# Shaping an antibody against RecX

The target is regulatory protein RecX from a Lachnospiraceae bacterium: MEELTRAKKRALYLLTDQDRTEKQLREKLEKTGYSGQVIEETIEYVRSFGYIDDLRYSVRYIEYYRSKKSAKRLRYDLLKKGVPADVIDSAFEEAGEWDERDQIRTLAEKKLSGKDMSDPKTYGKVANFLAGRGYRGDDIASVMREIFS

The starting antibody Fv, numbered sequentially along each chain: VH: DVQLQESGPSLVKPSQTLSLTCSVTGDSVTKYPLSWIRKFPGNRLEYMGYVFPSGSTLYNPSLKSRISITRDTSKNQYYLDLNSVTTEDTATYYCANGPFDYWGQGTLVTVSA VL: DIVLTQSPATLSVTPGNSVSLSCRASQSVLIFLHWYQQKSHESPRLLIKYGSERVSGIPSRFRGRGRGTRFRLSINSVETEDFGMYFCQQNFDEPLTFGGGTKLEIK

Structure prediction before any mutation:
Amino acid sequence: MEELTRAKKRALYLLTDQDRTEKQLREKLEKTGYSGQVIEETIEYVRSFGYIDDLRYSVRYIEYYRSKKSAKRLRYDLLKKGVPADVIDSAFEEAGEWDERDQIRTLAEKKLSGKDMSDPKTYGKVANFLAGRGYRGDDIASVMREIFS
Amino acid sequence: DVQLQESGPSLVKPSQTLSLTCSVTGDSVTKYPLSWIRKFPGNRLEYMGYVFPSGSTLYNPSLKSRISITRDTSKNQYYLDLNSVTTEDTATYYCANGPFDYWGQGTLVTVSA
Amino acid sequence: DIVLTQSPATLSVTPGNSVSLSCRASQSVLIFLHWYQQKSHESPRLLIKYGSERVSGIPSRFRGRGRGTRFRLSINSVETEDFGMYFCQQNFDEPLTFGGGTKLEIK
Repeated sequence: MEELTRAKKRALYLLTDQDRTEKQLREKLEKTGYSGQVIEETIEYVRSFGYIDDLRYSVRYIEYYRSKKSAKRLRYDLLKKGVPADVIDSAFEEAGEWDERDQIRTLAEKKLSGKDMSDPKTYGKVANFLAGRGYRGDDIASVMREIFS
Repeated sequence: DVQLQESGPSLVKPSQTLSLTCSVTGDSVTKYPLSWIRKFPGNRLEYMGYVFPSGSTLYNPSLKSRISITRDTSKNQYYLDLNSVTTEDTATYYCANGPFDYWGQGTLVTVSA
Repeated sequence: DIVLTQSPATLSVTPGNSVSLSCRASQSVLIFLHWYQQKSHESPRLLIKYGSERVSGIPSRFRGRGRGTRFRLSINSVETEDFGMYFCQQNFDEPLTFGGGTKLEIK
């Protein structure tokens, strides 16, 4: 009982300046040395009152990083942070649609800067670079067609 | 959206049990805790307790010997029982979700002989 | 129990003027203090969470500040719909507690 009260306050302290996923908070409490039962009761408490929320975390993460990371990379990051796949799906739906082609164009134009556009290898090198960053092939082809037209 | 509505008697006699129902629509009752809060004459608010999605409860210690919060997940309903009431339990009673962004409209309960 | 002391108990203001409401905690609640508005015959409405985070749909004239033991709610250019009761509430330590409220009324 007293340990549970301390764990709840510790969890709130950990959330004061940084949003966290449920997995991230659980790991922090484990490192502090609380028992498994106390940790799970603490997690239920903070989740139930909205102090943590994997959906909210994921939406904020997507909104902040979508100008810098592909949708595929964002999904991978969130999975690694412990967010369940169905919650990630819901987060992408809530964040709304955006067009990655603007990001692709920006990256492609930077990679093409100073390159010989008539070199038959230039297209493939830039397209492979974009594919390695996780962008969709259809979107890459669409943007590259516009640039090379 | 979540909608909450309190129901129950508006008049209860001293020493009896005050029993209220909170009906929830628009979301699953297992997603958030359901809380009971009351507002006394003179605008003082008191947090009474809650039931978590797991079914666990947490009560204000000032009420622990008298309060019971239960639920029926098949009906999307939560129940408040407050035993051995006195005139000091006269208040408007609200149910609210855990983050407190959805509240019922409140029901006035008067405890009088 | 953490006691939240709100001041003043009543604040009279002419619409268009600005006001500031105070909430003081008997011990630190970190950022876990929230502000509610309650108009006559209505349920409480959450305005500000975590000391300063405005809830979606709340006008920008409402601003919350503070952490620890001292919190303030400011209302710039008060409108006629703003009159009513304002409560602070802490979610840091059990039992969860509310302040005694500030009544905002027309001068």

Every structure and outcome here is computed, and none is measured.

## Around RecX Y51 and L12

Problem: Heavy-chain P99 grazes RecX S48 and F49, while light-chain Y50 hydrogen-bonds to RecX G50's backbone and rests on Y51. What do P99D and Y50W do?

Solution: They are predicted to be tolerated, and the start remains the incumbent, our running best. Aspartate meets RecX F49, and tryptophan covers G50, Y51 and R56, perhaps offsetting its missing hydrogen bond.

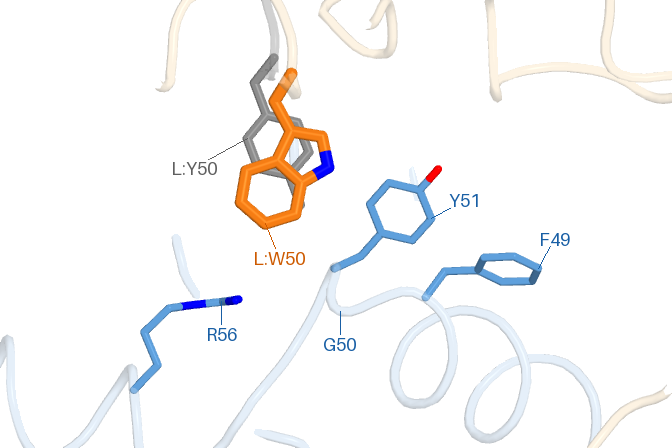
Light-chain Y50W (old side chain gray, new orange) with RecX F49, G50, Y51 and R56 (blue). Each close-up shows one of several predicted models, with close polar atoms joined by dashes; the description keeps to bonds found in a majority of the models.

Problem: Light-chain I31 touches RecX T16, and light-chain F92 lies against RecX K9 and L12. How do I31N and F92L fare?

Solution: Computed binding goes down sharply. The candidate cannot be placed reliably, so contacts offer no explanation.

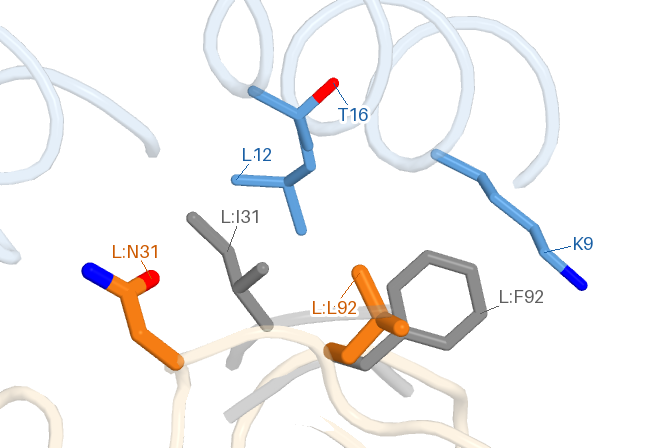
Light-chain F92L and I31N with RecX K9, L12 and T16.

Problem: What if light-chain F92L instead accompanies light-chain E53W, replacing a salt bridge to RecX R60?

Solution: The pair is predicted to be damaging. Tryptophan touches RecX R60 without pairing its charge, and leucine keeps L12 but loses K9. Either loss could matter.

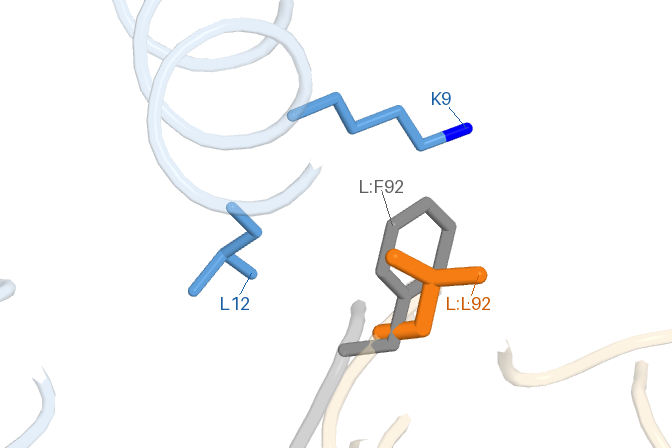
Light-chain F92L with RecX K9 and L12.

## Along RecX E44 to Y51

Problem: Heavy-chain S54 hydrogen-bonds to RecX E44 through backbone and side chain. What happens with S54N plus light-chain I31T, at the RecX T16 contact?

Solution: Computed binding goes down. Both new residues only skim their partners, suggesting that two separate patches loosen.

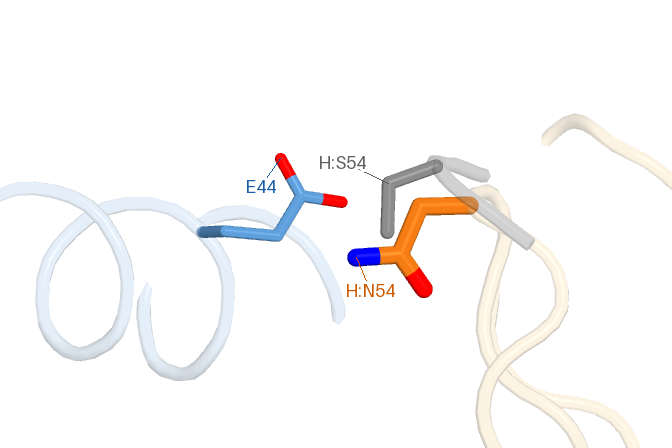
Heavy-chain S54N with RecX E44.

Problem: Light-chain N91 both hydrogen-bonds to and presses against RecX Y51. How does N91S fare with heavy-chain P99S, near RecX F49?

Solution: Both are predicted to be tolerated, and the incumbent stays. Heavy-chain S99 makes scant contact. Light-chain S91 loses the packing but keeps the hydrogen bonds, which may suffice.

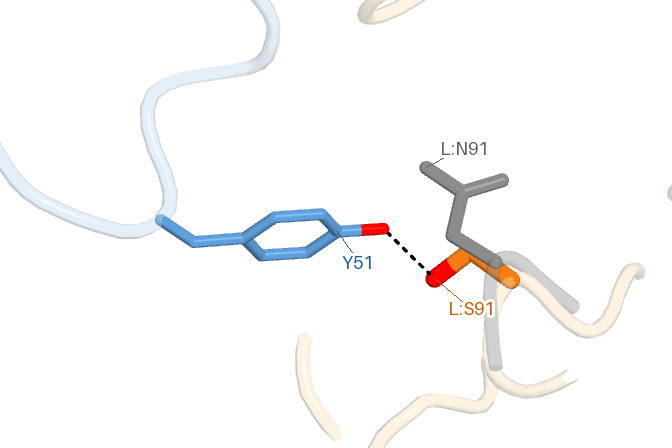
Light-chain N91S with RecX Y51.

Problem: Heavy-chain G98 hardly reaches RecX S48 and F49. What about G98M, with light-chain N91T at the RecX Y51 contact?

Solution: This candidate is predicted to be damaging. The antibody shifts, and both new residues engage RecX Y45 and F49. Methionine's bulk or threonine's departure from Y51 may be responsible.

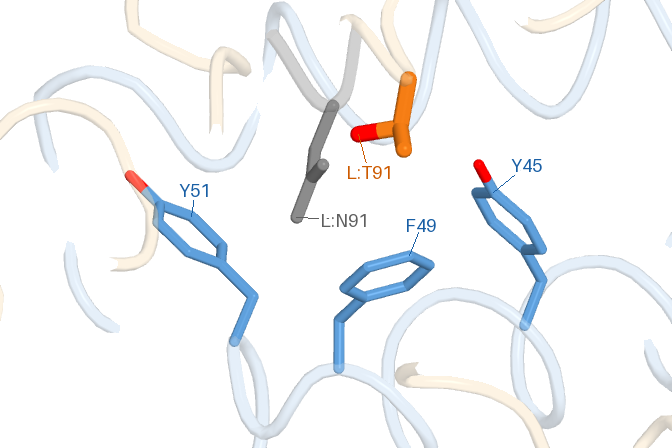
Light-chain N91T with RecX Y45, F49 and Y51.

## The light chain over RecX L12, Y13 and Y51

Problem: Light-chain F32 sits against RecX L12 and Y51. What follows from F32L plus heavy-chain S54T, at the RecX E44 contact?

Solution: Computed binding goes down. Leucine keeps both partners, but threonine lacks the backbone bond to RecX E44, and light-chain R67 loses its salt bridge to RecX D17. These polar losses may explain the drop.

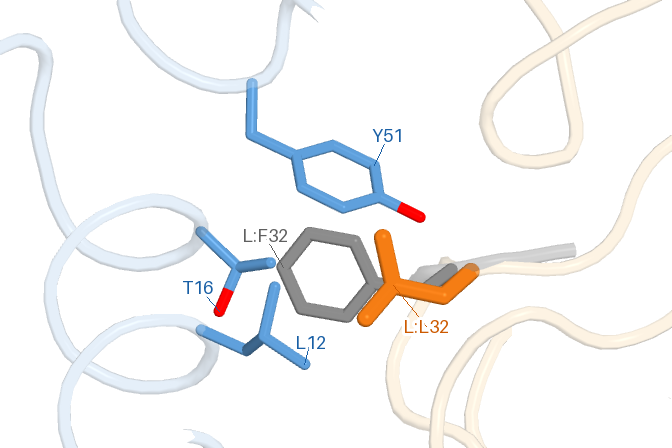
Light-chain F32L with RecX L12, T16 and Y51.

Problem: Light-chain L30 leans on RecX Y13. How does L30P fare alongside light-chain F92L, at RecX K9 and L12?

Solution: The combination is predicted to be severely damaging, with no dependable binding geometry. Every candidate carrying F92L has suffered, which casts suspicion on it, although it never appears alone.

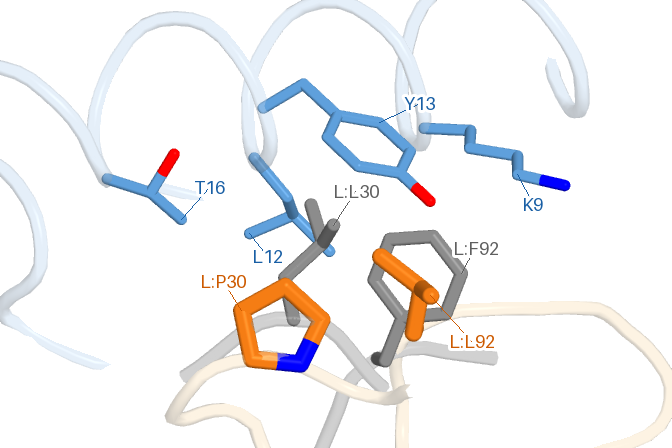
Light-chain F92L and L30P with RecX K9, L12, Y13 and T16.

Problem: Light-chain L96 brushes RecX Y45 and F49. What if L96K joins light-chain F32L, at RecX L12 and Y51?

Solution: Computed binding holds steady, and neither mutation is kept. Leucine retains both partners. Lysine hydrogen-bonds to RecX Y45 and touches F49, possibly compensating for lost heavy-chain contacts.

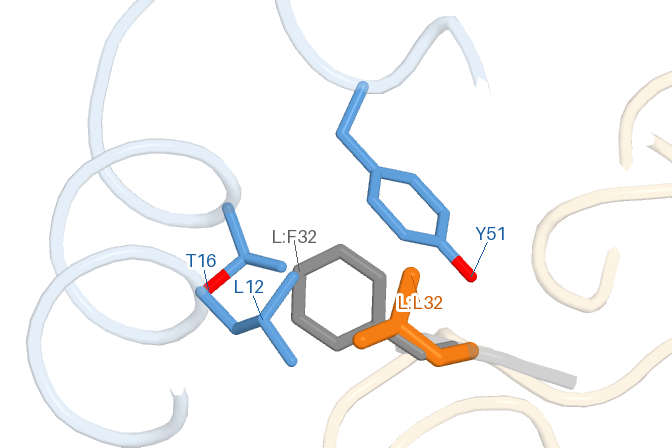
Light-chain F32L with RecX L12, T16 and Y51.

Problem: Light-chain Y50F removes the hydroxyl bonded to RecX G50, while heavy-chain P99I replaces a glancing contact with RecX S48 and F49. What results?

Solution: The pair is predicted to be tolerated, leaving the incumbent in place. Phenylalanine still rests on RecX Y51 and isoleucine meets F49, so the hydroxyl looks dispensable here.

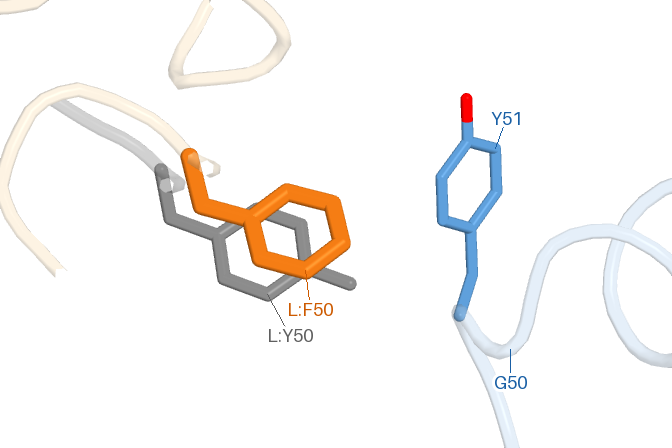
Light-chain Y50F with RecX G50 and Y51.

## Both chains across the RecX helices

Problem: Heavy-chain P33 contacts RecX S48 and F49. What does P33I do together with light-chain F32Y, at RecX L12 and Y51?

Solution: Computed binding goes up, and this candidate becomes the incumbent. Tyrosine preserves the ring contacts and adds hydrogen bonds to RecX T16 and the L12 backbone, a plausible benefit. However, the antibody also shifts, placing isoleucine on RecX E44 and Y45, so the credit cannot be separated.

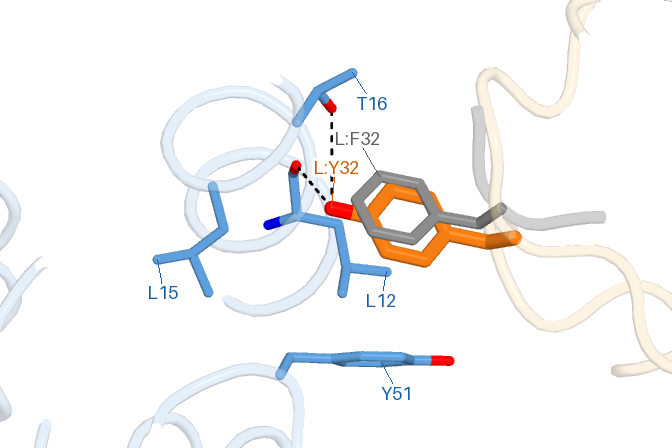
Light-chain F32Y with RecX L12, L15, T16 and Y51.

Problem: Heavy-chain F52 now touches RecX L4, E41 and Y45. Light-chain N91 hydrogen-bonds to RecX Y45 and Y51 and contacts F49. What about F52L with N91I?

Solution: The pair is predicted to be advantageous and is carried forward. In another shift, leucine reaches RecX E44, while isoleucine lies against Y51 and bonds to it through the backbone. That bond needs no polar side chain, which may let a hydrophobic one suit the aromatic neighbor.

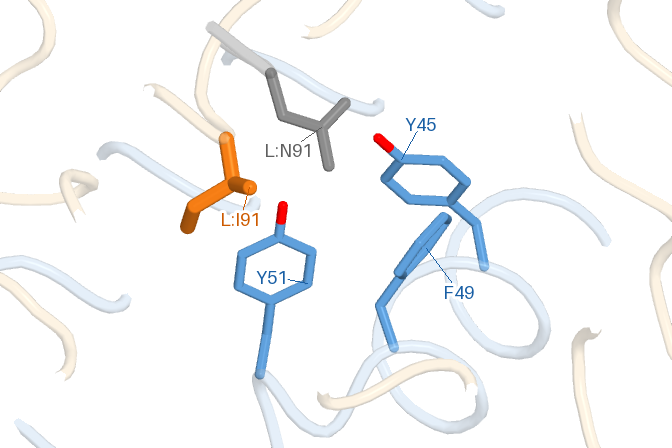
Light-chain N91I with RecX Y45, F49 and Y51.

Problem: Heavy-chain P53 meets RecX E44 and S48. Light-chain Y32 touches RecX L12 and Y51 and bonds to the L12 and T16 backbones. How do P53A and Y32D fare?

Solution: Computed binding goes down steeply, and no trustworthy pose emerges. Aspartate is probably too short and too charged to replace the ring, though alanine may contribute.

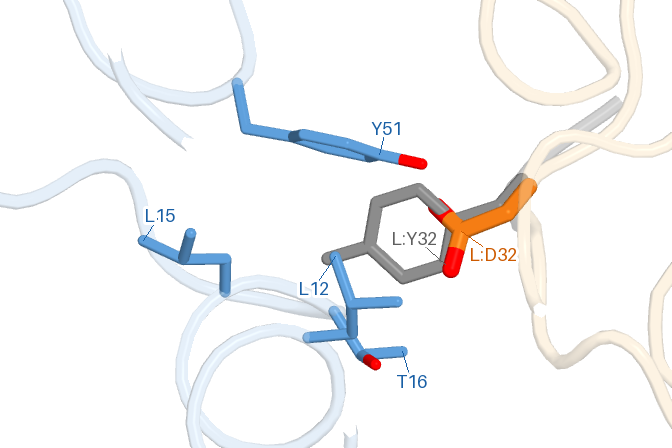
Light-chain Y32D with RecX L12, L15, T16 and Y51.

Problem: Heavy-chain I33 now rests on RecX S48 and F49, and heavy-chain L58 grazes RecX K8. What do I33A and L58S do?

Solution: Computed binding goes up, and both mutations join the incumbent. Alanine keeps both contacts and gains a backbone-to-backbone hydrogen bond with RecX S48, perhaps because its small size allows a closer approach. Serine makes no lasting contact, but its share is unknown.

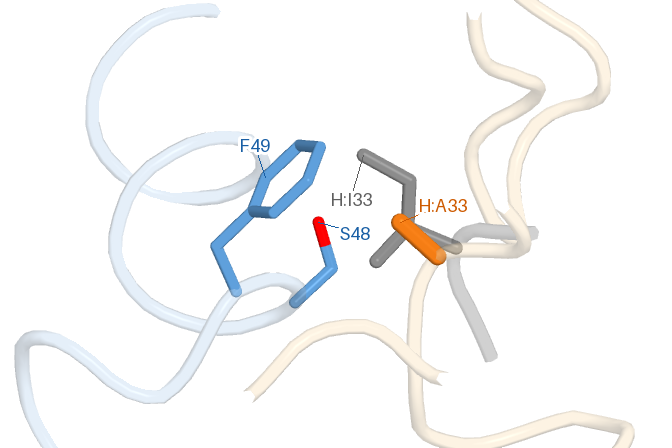
Heavy-chain I33A with RecX S48 and F49.

## Around RecX K8 and Y45

Problem: Light-chain I91 holds RecX Y51, while light-chain E94 forms a salt bridge with RecX K8 and touches Y45. What happens with I91V and E94L?

Solution: They are predicted to be tolerated but are not adopted. Valine preserves the RecX Y51 contacts and leucine scarcely reaches K8 or Y45, suggesting this salt bridge is optional.

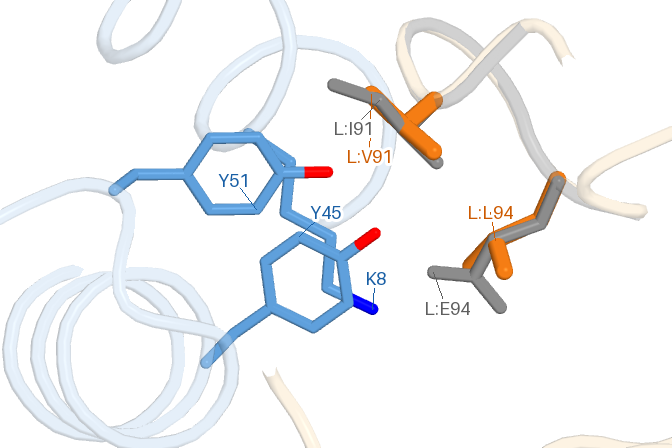
Light-chain I91V and E94L with RecX K8, Y45 and Y51.

Problem: Heavy-chain Y50 hydrogen-bonds to RecX K8 and covers Y45 and F49, the last also touched by heavy-chain P99. How do Y50K and P99I fare?

Solution: This candidate is predicted to be damaging. Both positions keep their packing, but the new lysine sits near RecX K8, making repulsion between positive charges the likely cause.

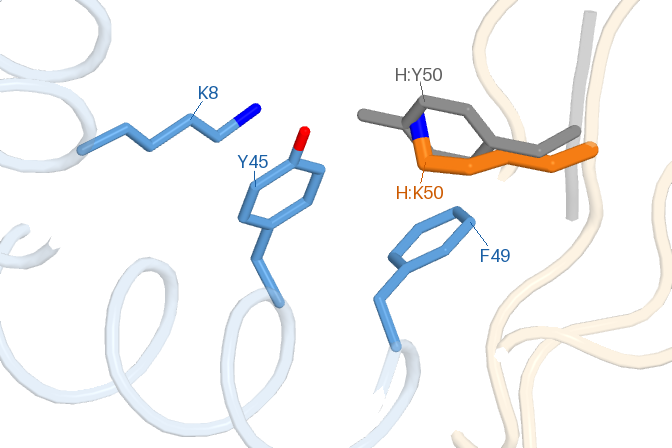
Heavy-chain Y50K with RecX K8, Y45 and F49.

Problem: Heavy-chain Y32 touches RecX S48. What if Y32F accompanies heavy-chain Y50F, removing the hydroxyl bonded to RecX K8?

Solution: Computed binding is essentially unchanged, so the incumbent stands. Both rings keep their packing, which seems to matter more than the lost hydrogen bond.

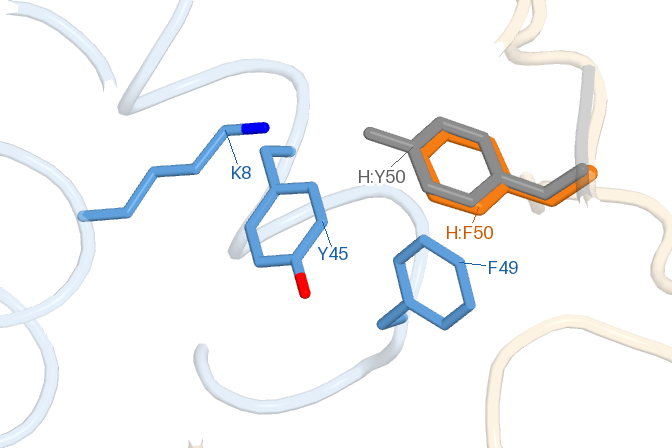
Heavy-chain Y50F with RecX K8, Y45 and F49.

## The whole interface

The best design carries heavy-chain P33A, F52L and L58S with light-chain F32Y and N91I, and its computed binding is far above the start's.

Its sequence: VH: DVQLQESGPSLVKPSQTLSLTCSVTGDSVTKYALSWIRKFPGNRLEYMGYVLPSGSTSYNPSLKSRISITRDTSKNQYYLDLNSVTTEDTATYYCANGPFDYWGQGTLVTVSA VL: DIVLTQSPATLSVTPGNSVSLSCRASQSVLIYLHWYQQKSHESPRLLIKYGSERVSGIPSRFRGRGRGTRFRLSINSVETEDFGMYFCQQIFDEPLTFGGGTKLEIK

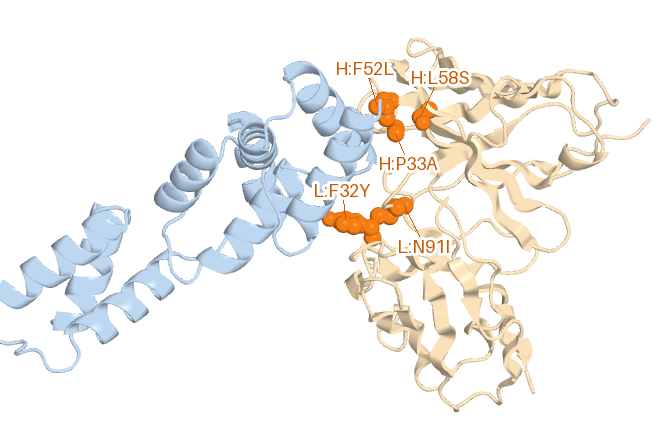
The final complex, with RecX pale blue, the antibody pale orange and mutated side chains as orange spheres.

Along RecX E44 to F49, the predictions favor a small residue at heavy-chain 33, an aromatic ring at 50, leucine at 52 and a hydrogen-bonding serine at 54. Around RecX L12 and Y51, they favor tyrosine at light-chain 32, isoleucine or valine at 91 and phenylalanine at 92, with hydrophobic residues at 30 and 31. Light-chain E53, R67 and D93 retain salt bridges to RecX R60, D17 and K9, respectively.

Because mutations come in pairs, these preferences are inferences. The predictions argue against positive charge at heavy-chain 50, aspartate at light-chain 32 and leucine at light-chain 92.